A tryptophan, the third in a run of four, sits in a helix at this site on a bacterial mitomycin resistance protein. The target was paired here with a 113-residue nanobody. Structures and binding effects alike came from model predictions, and experiments might show something different.

Target sequence: MPVAKPESRRLQDLVSVGPAIEAAFHELGIFEVKALIGQDADRLFKRLCQQRRERIDICCRDVFAAAIAQAEDPELPEEARQWWWWSRRRKANQA

Starting nanobody: QVQLQESGGGLVQPGGSLRLSCAASGTDFRYNAMGWYRQAPGKERELVASILRSGFIFYAESVEGRFTISRDNVKNTLYLQMNSLKPEDTAMYYCRDNIEKSWGQGTQVTVSS

Numbering runs sequentially along each chain, without an antibody scheme. On the target, W85 lay in a helical stretch with E79, A80, W86 and R89. An acidic loop, D73 to P77, linked this to a helix carrying A69 and E72. All mutations were in the nanobody, and each design was compared with the parent sequence, the best one up to that point.

## Design 1: CDR3

In the starting nanobody, N98 lay against target D73 and hydrogen-bonded to it, while E100 had no stable contact. N98K/E100N was predicted to boost binding and became the parent sequence. K98 formed a salt bridge with D73 and also reached target E75, which gained a hydrogen bond from nanobody Y37, although nanobody F58 left target A80. A positive side chain probably suited this acidic loop, and removing the charge at position 100 may have helped too.

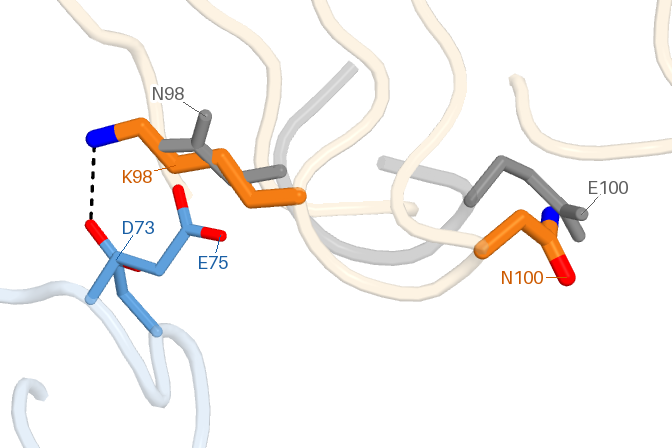
N98K/E100N near target D73 and E75, with old side chains in gray, new ones in orange and target residues in blue. These views use one predicted model apiece and draw its polar contacts as dashes; some don't hold up in repeat predictions, and the text doesn't count them.

## Design 2: CDR2 and CDR3

R53K/F58D/I99H replaced an arginine touching target I37 and E72, a phenylalanine against target P77, E79 and W85, and an isoleucine on target P74. Predicted binding was much weaker, and no reliable complex emerged. F58D was a plausible cause, since it swapped an aromatic ring for a negative charge near E79, but it was not tested alone.

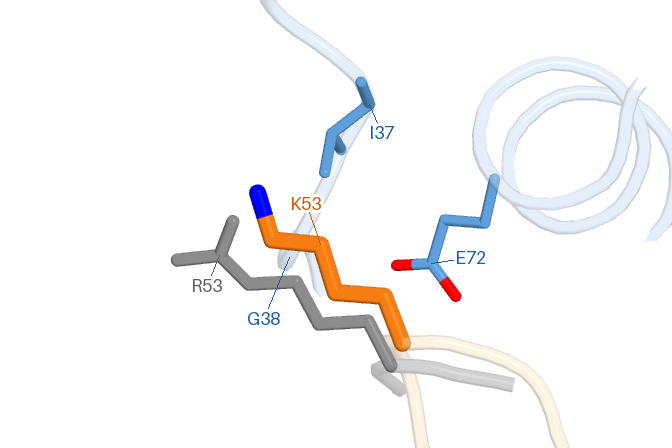
R53K overlaid on the parent's pose, with target I37, G38 and E72.

## Design 3: CDR2 and CDR3

L52T/F58W/I99H revisited positions 58 and 99 and changed a leucine that rested on target A69, E72 and D73. Computed binding went up, and all three mutations were carried forward.

T52 hydrogen-bonded to target E72. W58 kept the old ring's packing and added a hydrogen bond to target E79, while H99 stayed on target P74 and bonded to the E72 backbone. Nanobody F56 gained target L76 and A80, and K98 bonded to the target's E75 backbone, though R53 lost E72. Supplying hydrogen-bond donors to the glutamates may explain the gain.

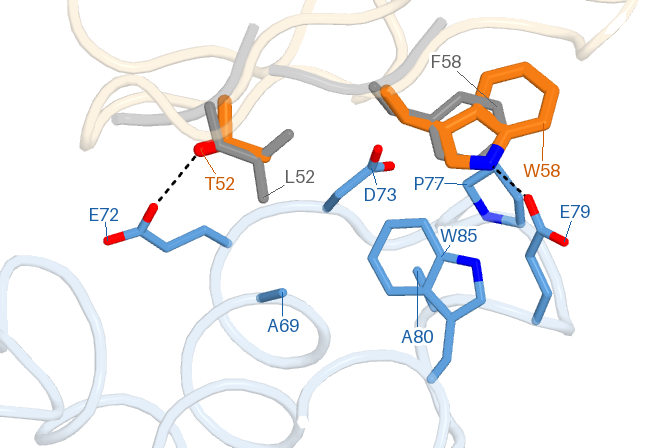
F58W and L52T among target residues including E72, P77, E79 and W85.

## Design 4: CDR1 and CDR3

A33 sat against target D73, and K101 had begun with a salt bridge to target E75. A33K/K101H was predicted to be strongly deleterious, leaving the nanobody without a dependable pose. Lysine might seem a good partner for D73, but there may have been no room for it where a methyl group already reached the target.

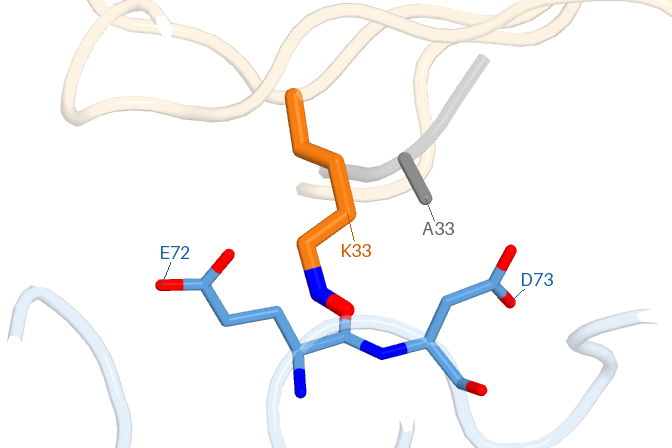
A33K beside target E72 and D73.

## Design 5: CDR1 and CDR2

A33Y/F56M/W58L altered the alanine on target D73 and both aromatics next to target W85. F56 had also covered target L76, A80, W86 and R89, and W58 had met P77 and E79. Computed binding fell sharply, and the complex could not be modelled with confidence. Methionine and leucine are hydrophobic but lack flat rings, which may have mattered here, as may crowding by Y33.

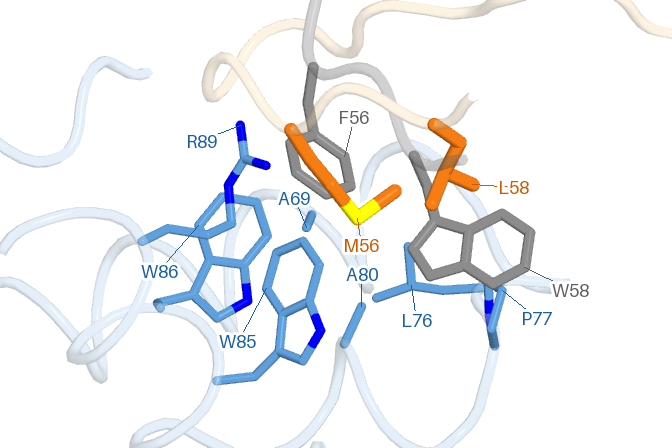
F56M and W58L with target residues including L76, P77, W85 and W86.

## Design 6: CDR1 and CDR2

R30 had no lasting contact with the target, and I57 only grazed target R89. With R30E/I57E, predicted binding was stronger, and this became the parent sequence. E30 still made no contact and E57 remained marginal to R89, so the contacts did not explain the gain.

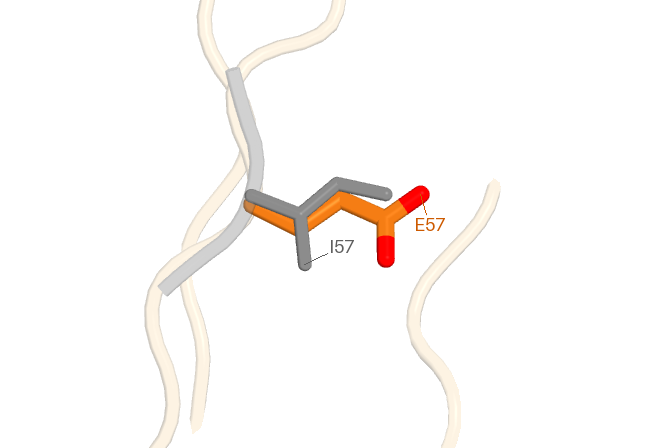
I57E, with no target residue close enough to be drawn.

## Design 7: CDR1 and CDR2

A33N/S50N/E57K changed the alanine on target D73, a serine that brushed target D73 and P77, and the glutamate near target R89. It was predicted to diminish binding greatly. N33 bonded to the target's E72 backbone and N50 to D73, while K57 only skimmed W85 and R89. However, nanobody T52 and S54 each lost a contact with E72, and F56 left R89. The larger side chains may have won their hydrogen bonds by displacing more useful interactions.

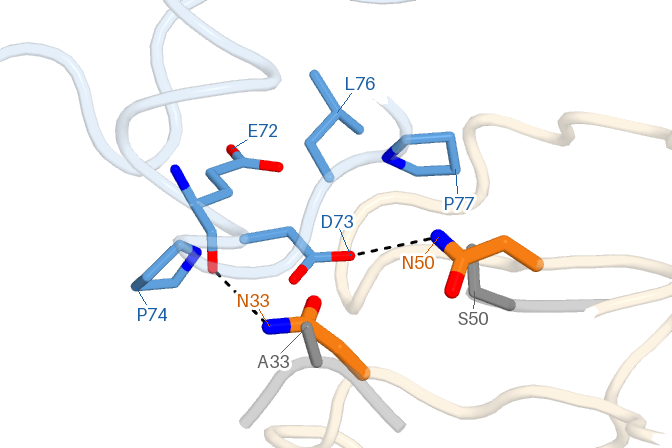
A33N and S50N along target E72, D73, P74, L76 and P77.

## Design 8: All three CDRs

G26S/F56P/K98Q involved a glycine with no steady contact, the phenylalanine spanning target L76 to R89, and the lysine paired with target D73. Predicted binding was far weaker. S26 made no contact, P56 touched only target W86, and Q98 only target E75. Nanobody T52 also came away from target E72. Losing both broad aromatic packing and a salt bridge probably accounted for the drop.

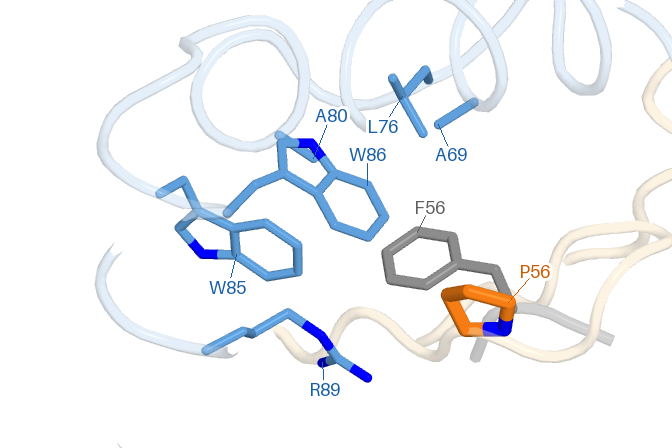
F56P facing target residues including L76, A80, W85, W86 and R89.

## Design 9: CDR2 and CDR3

W58 packed against target P77, E79 and W85 and hydrogen-bonded to E79, whereas N100 had no steady partner. W58Y/N100D was predicted to be neutral, so the parent sequence was kept. Y58 reproduced those contacts and took over target A80 from nanobody F56, while K98 lost its backbone bond to target E75. Tyrosine, like tryptophan, combines a ring with a hydrogen-bond donor, which likely made it an adequate substitute.

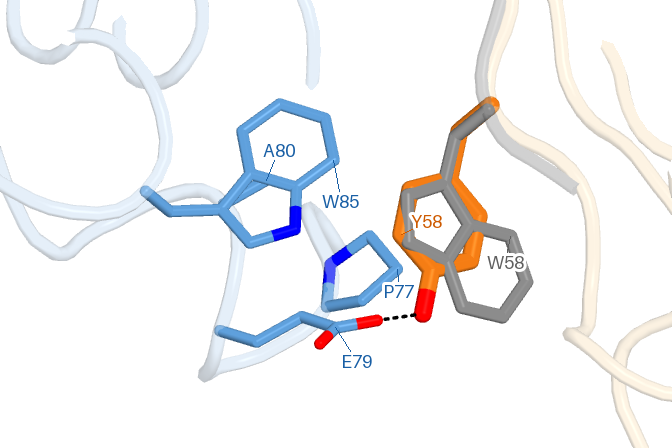
W58Y against target P77, E79, A80 and W85.

## Design 10: CDR1 and CDR3

A33L/K98Q/N100G changed two residues that met target D73, along with the non-contacting N100. Computed binding went down steeply, with no trustworthy pose. Glutamine could not supply the lysine's charge, and leucine added greasy bulk beside a carboxylate. Either could have been responsible.

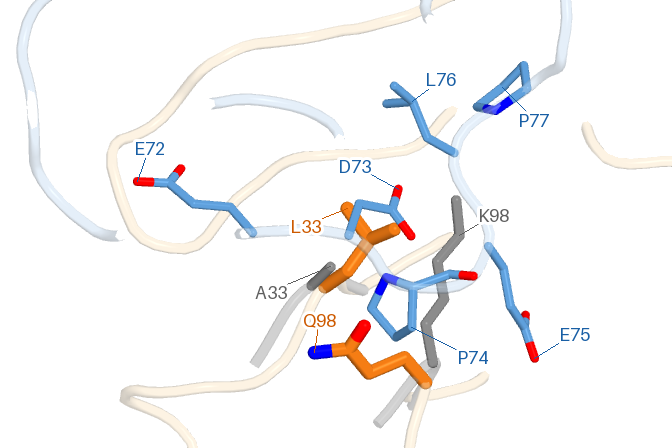
K98Q and A33L superimposed on the parent's pose, along the target stretch from E72 to P77.

## Design 11: All three CDRs

In the parent sequence, A33 touched target D73, F56 lay against target W85 and its neighbors, and R96 formed a salt bridge with target E75. A33H/F56W/R96K was predicted to be highly deleterious and gave no credible complex. The swaps at 56 and 96 preserved aromatic character and charge, so size or shape was the likelier problem, including another enlargement at position 33.

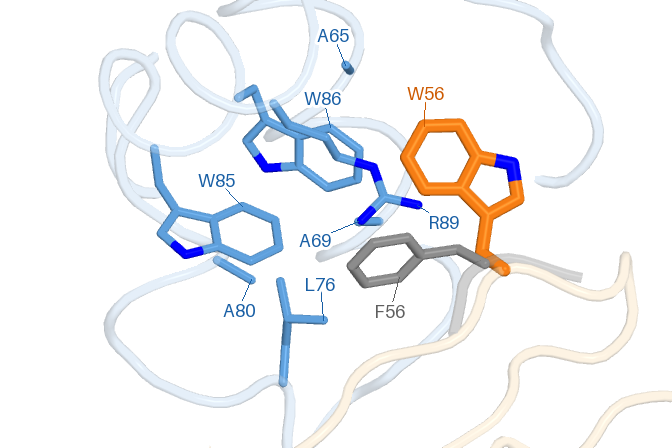
F56W placed on the parent's pose, with target residues including L76, A80, W85 and W86.

## Design 12: CDR2 and CDR3

F56S/R96Y replaced the ring covering target L76, A80, W85, W86 and R89, and the arginine paired with target E75. Predicted binding was weaker. S56 reached only W86, and Y96 met E75 with packing and a hydrogen bond in place of the salt bridge. Nanobody L47 also lost target P77, and T52 its packing on target E72. Serine was probably too small to cover the hydrophobic patch, though the lost charge may have contributed.

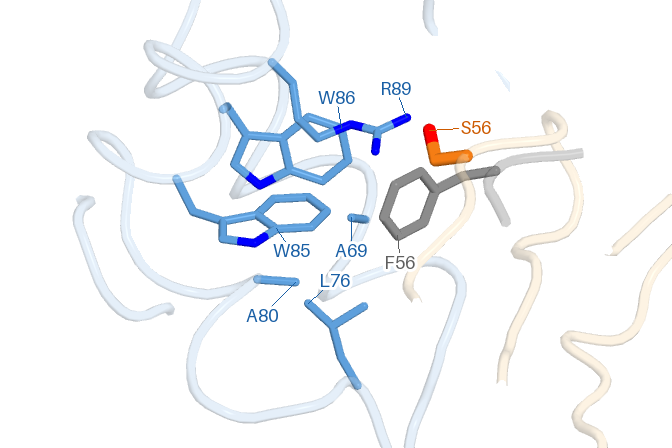
F56S opposite target residues including L76, A80, W85, W86 and R89.

## Design 13: CDR3

By this stage H99 simply rested on target P74, and K101 had only a slight contact with target E75. H99I/K101G left computed binding about the same and was not adopted. I99 packed against P74 as it had originally, and G101 made no contact. This suggested that position 101 was dispensable and that the gain in design 3 came mainly from positions 52 and 58.

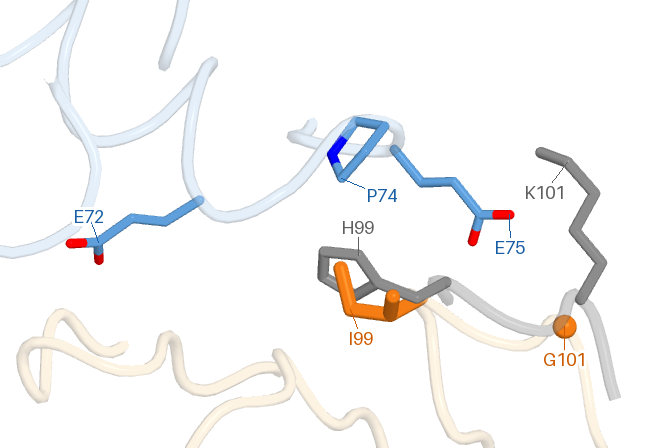
H99I and K101G near target E72, P74 and E75.

## Design 14: CDR2 and CDR3

S54N/W58E/K101G changed a serine hydrogen-bonded to target E72, the tryptophan on target P77, E79 and W85, and the lysine near target E75. It was predicted to diminish binding severely, and no convincing pose was found. K101G had been tolerated in design 13, which pointed to the other mutations. E58 may have been repelled by E79, and N54 may have disrupted the serine's close bonding.

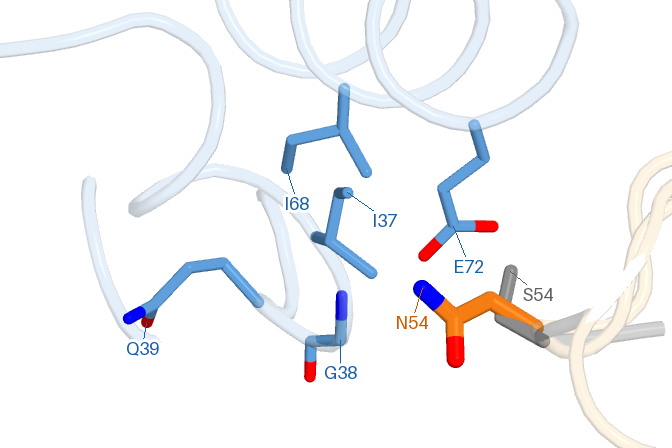
S54N laid onto the parent's pose, with target residues including I37, I68 and E72.

## Design 15: CDR2

T52 and W58 each hydrogen-bonded to a target glutamate, E72 and E79 respectively. For T52Y/W58M, predicted binding was much weaker and the binding mode was uncertain. Methionine offered neither a ring nor a donor, and tyrosine may have been too large for the threonine's place.

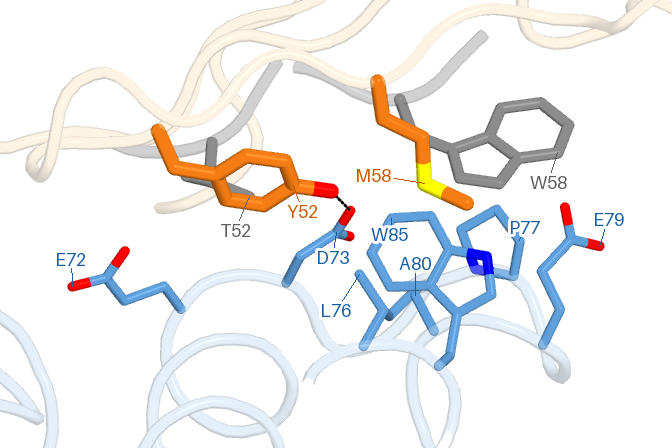
T52Y and W58M with target residues including E72, P77, E79 and W85.

## Design 16: CDR1 and CDR2

D28 had no stable contact, while T52 both touched and hydrogen-bonded to target E72. With D28N/T52I, computed binding went down. N28 stayed clear of the target. I52 packed against target A69, E72 and D73, like the original leucine, without the hydrogen bond, and nanobody F56 lost target L76. Since isoleucine and threonine are both beta-branched, the hydroxyl was probably what mattered, although D28N was not tested separately.

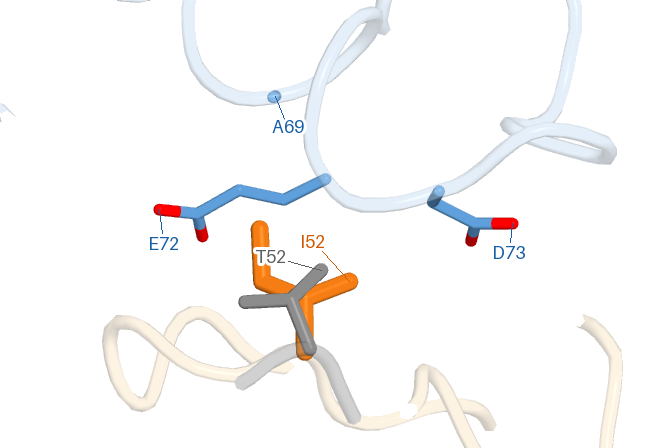
T52I beside target A69, E72 and D73.

## Design 17: CDR2

T52E/W58G replaced the threonine bonded to target E72 and the tryptophan against target P77, E79 and W85. The pair was predicted to be very deleterious, and the nanobody had no well-defined placement. A glutamate facing E72 would likely be repelled, and glycine left no side chain to cover P77 and W85.

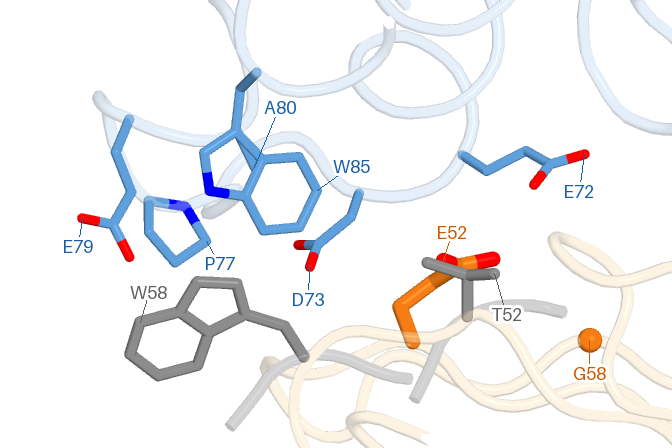
T52E and W58G with target residues including E72, P77, E79 and W85.

## What the predictions favor

Design 6 was the best overall. It carried R30E/L52T/I57E/F58W/N98K/I99H/E100N, had a confidently modelled interface, and was predicted to bind far more strongly than the starting nanobody.

Final nanobody: QVQLQESGGGLVQPGGSLRLSCAASGTDFEYNAMGWYRQAPGKERELVASITRSGFEWYAESVEGRFTISRDNVKNTLYLQMNSLKPEDTAMYYCRDKHNKSWGQGTQVTVSS

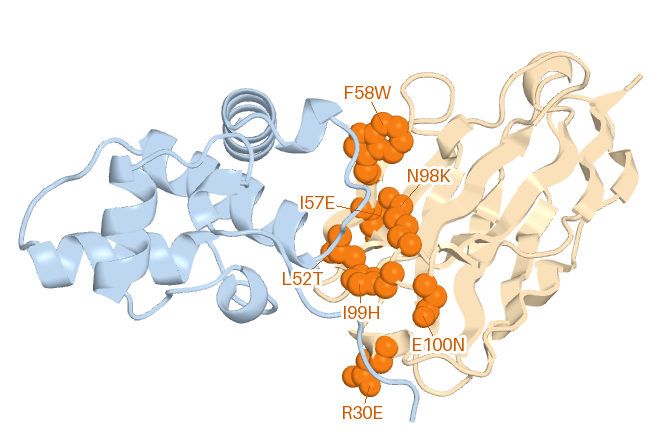
The final complex, with the target in pale blue, the nanobody in pale orange and side chains that differ from the start as orange spheres.

The predictions favored aromatic rings against the target's W85 patch: phenylalanine at nanobody position 56, and tryptophan or tyrosine at 58, where a donor could reach target E79. They favored small hydroxyl residues, T52 and S54, at target E72, and positive residues, R96 and K98, at target E75 and D73. Histidine and isoleucine both served at position 99, while 100 and 101 appeared permissive. E30 and E57 came with a predicted gain that the contacts left unexplained.

The changes to avoid were enlarging A33, removing either ring, putting acids opposite target E72 or E79, and neutralizing position 96 or 98. Each accompanied weaker predicted binding, though always alongside other mutations, so their individual costs remained inferences.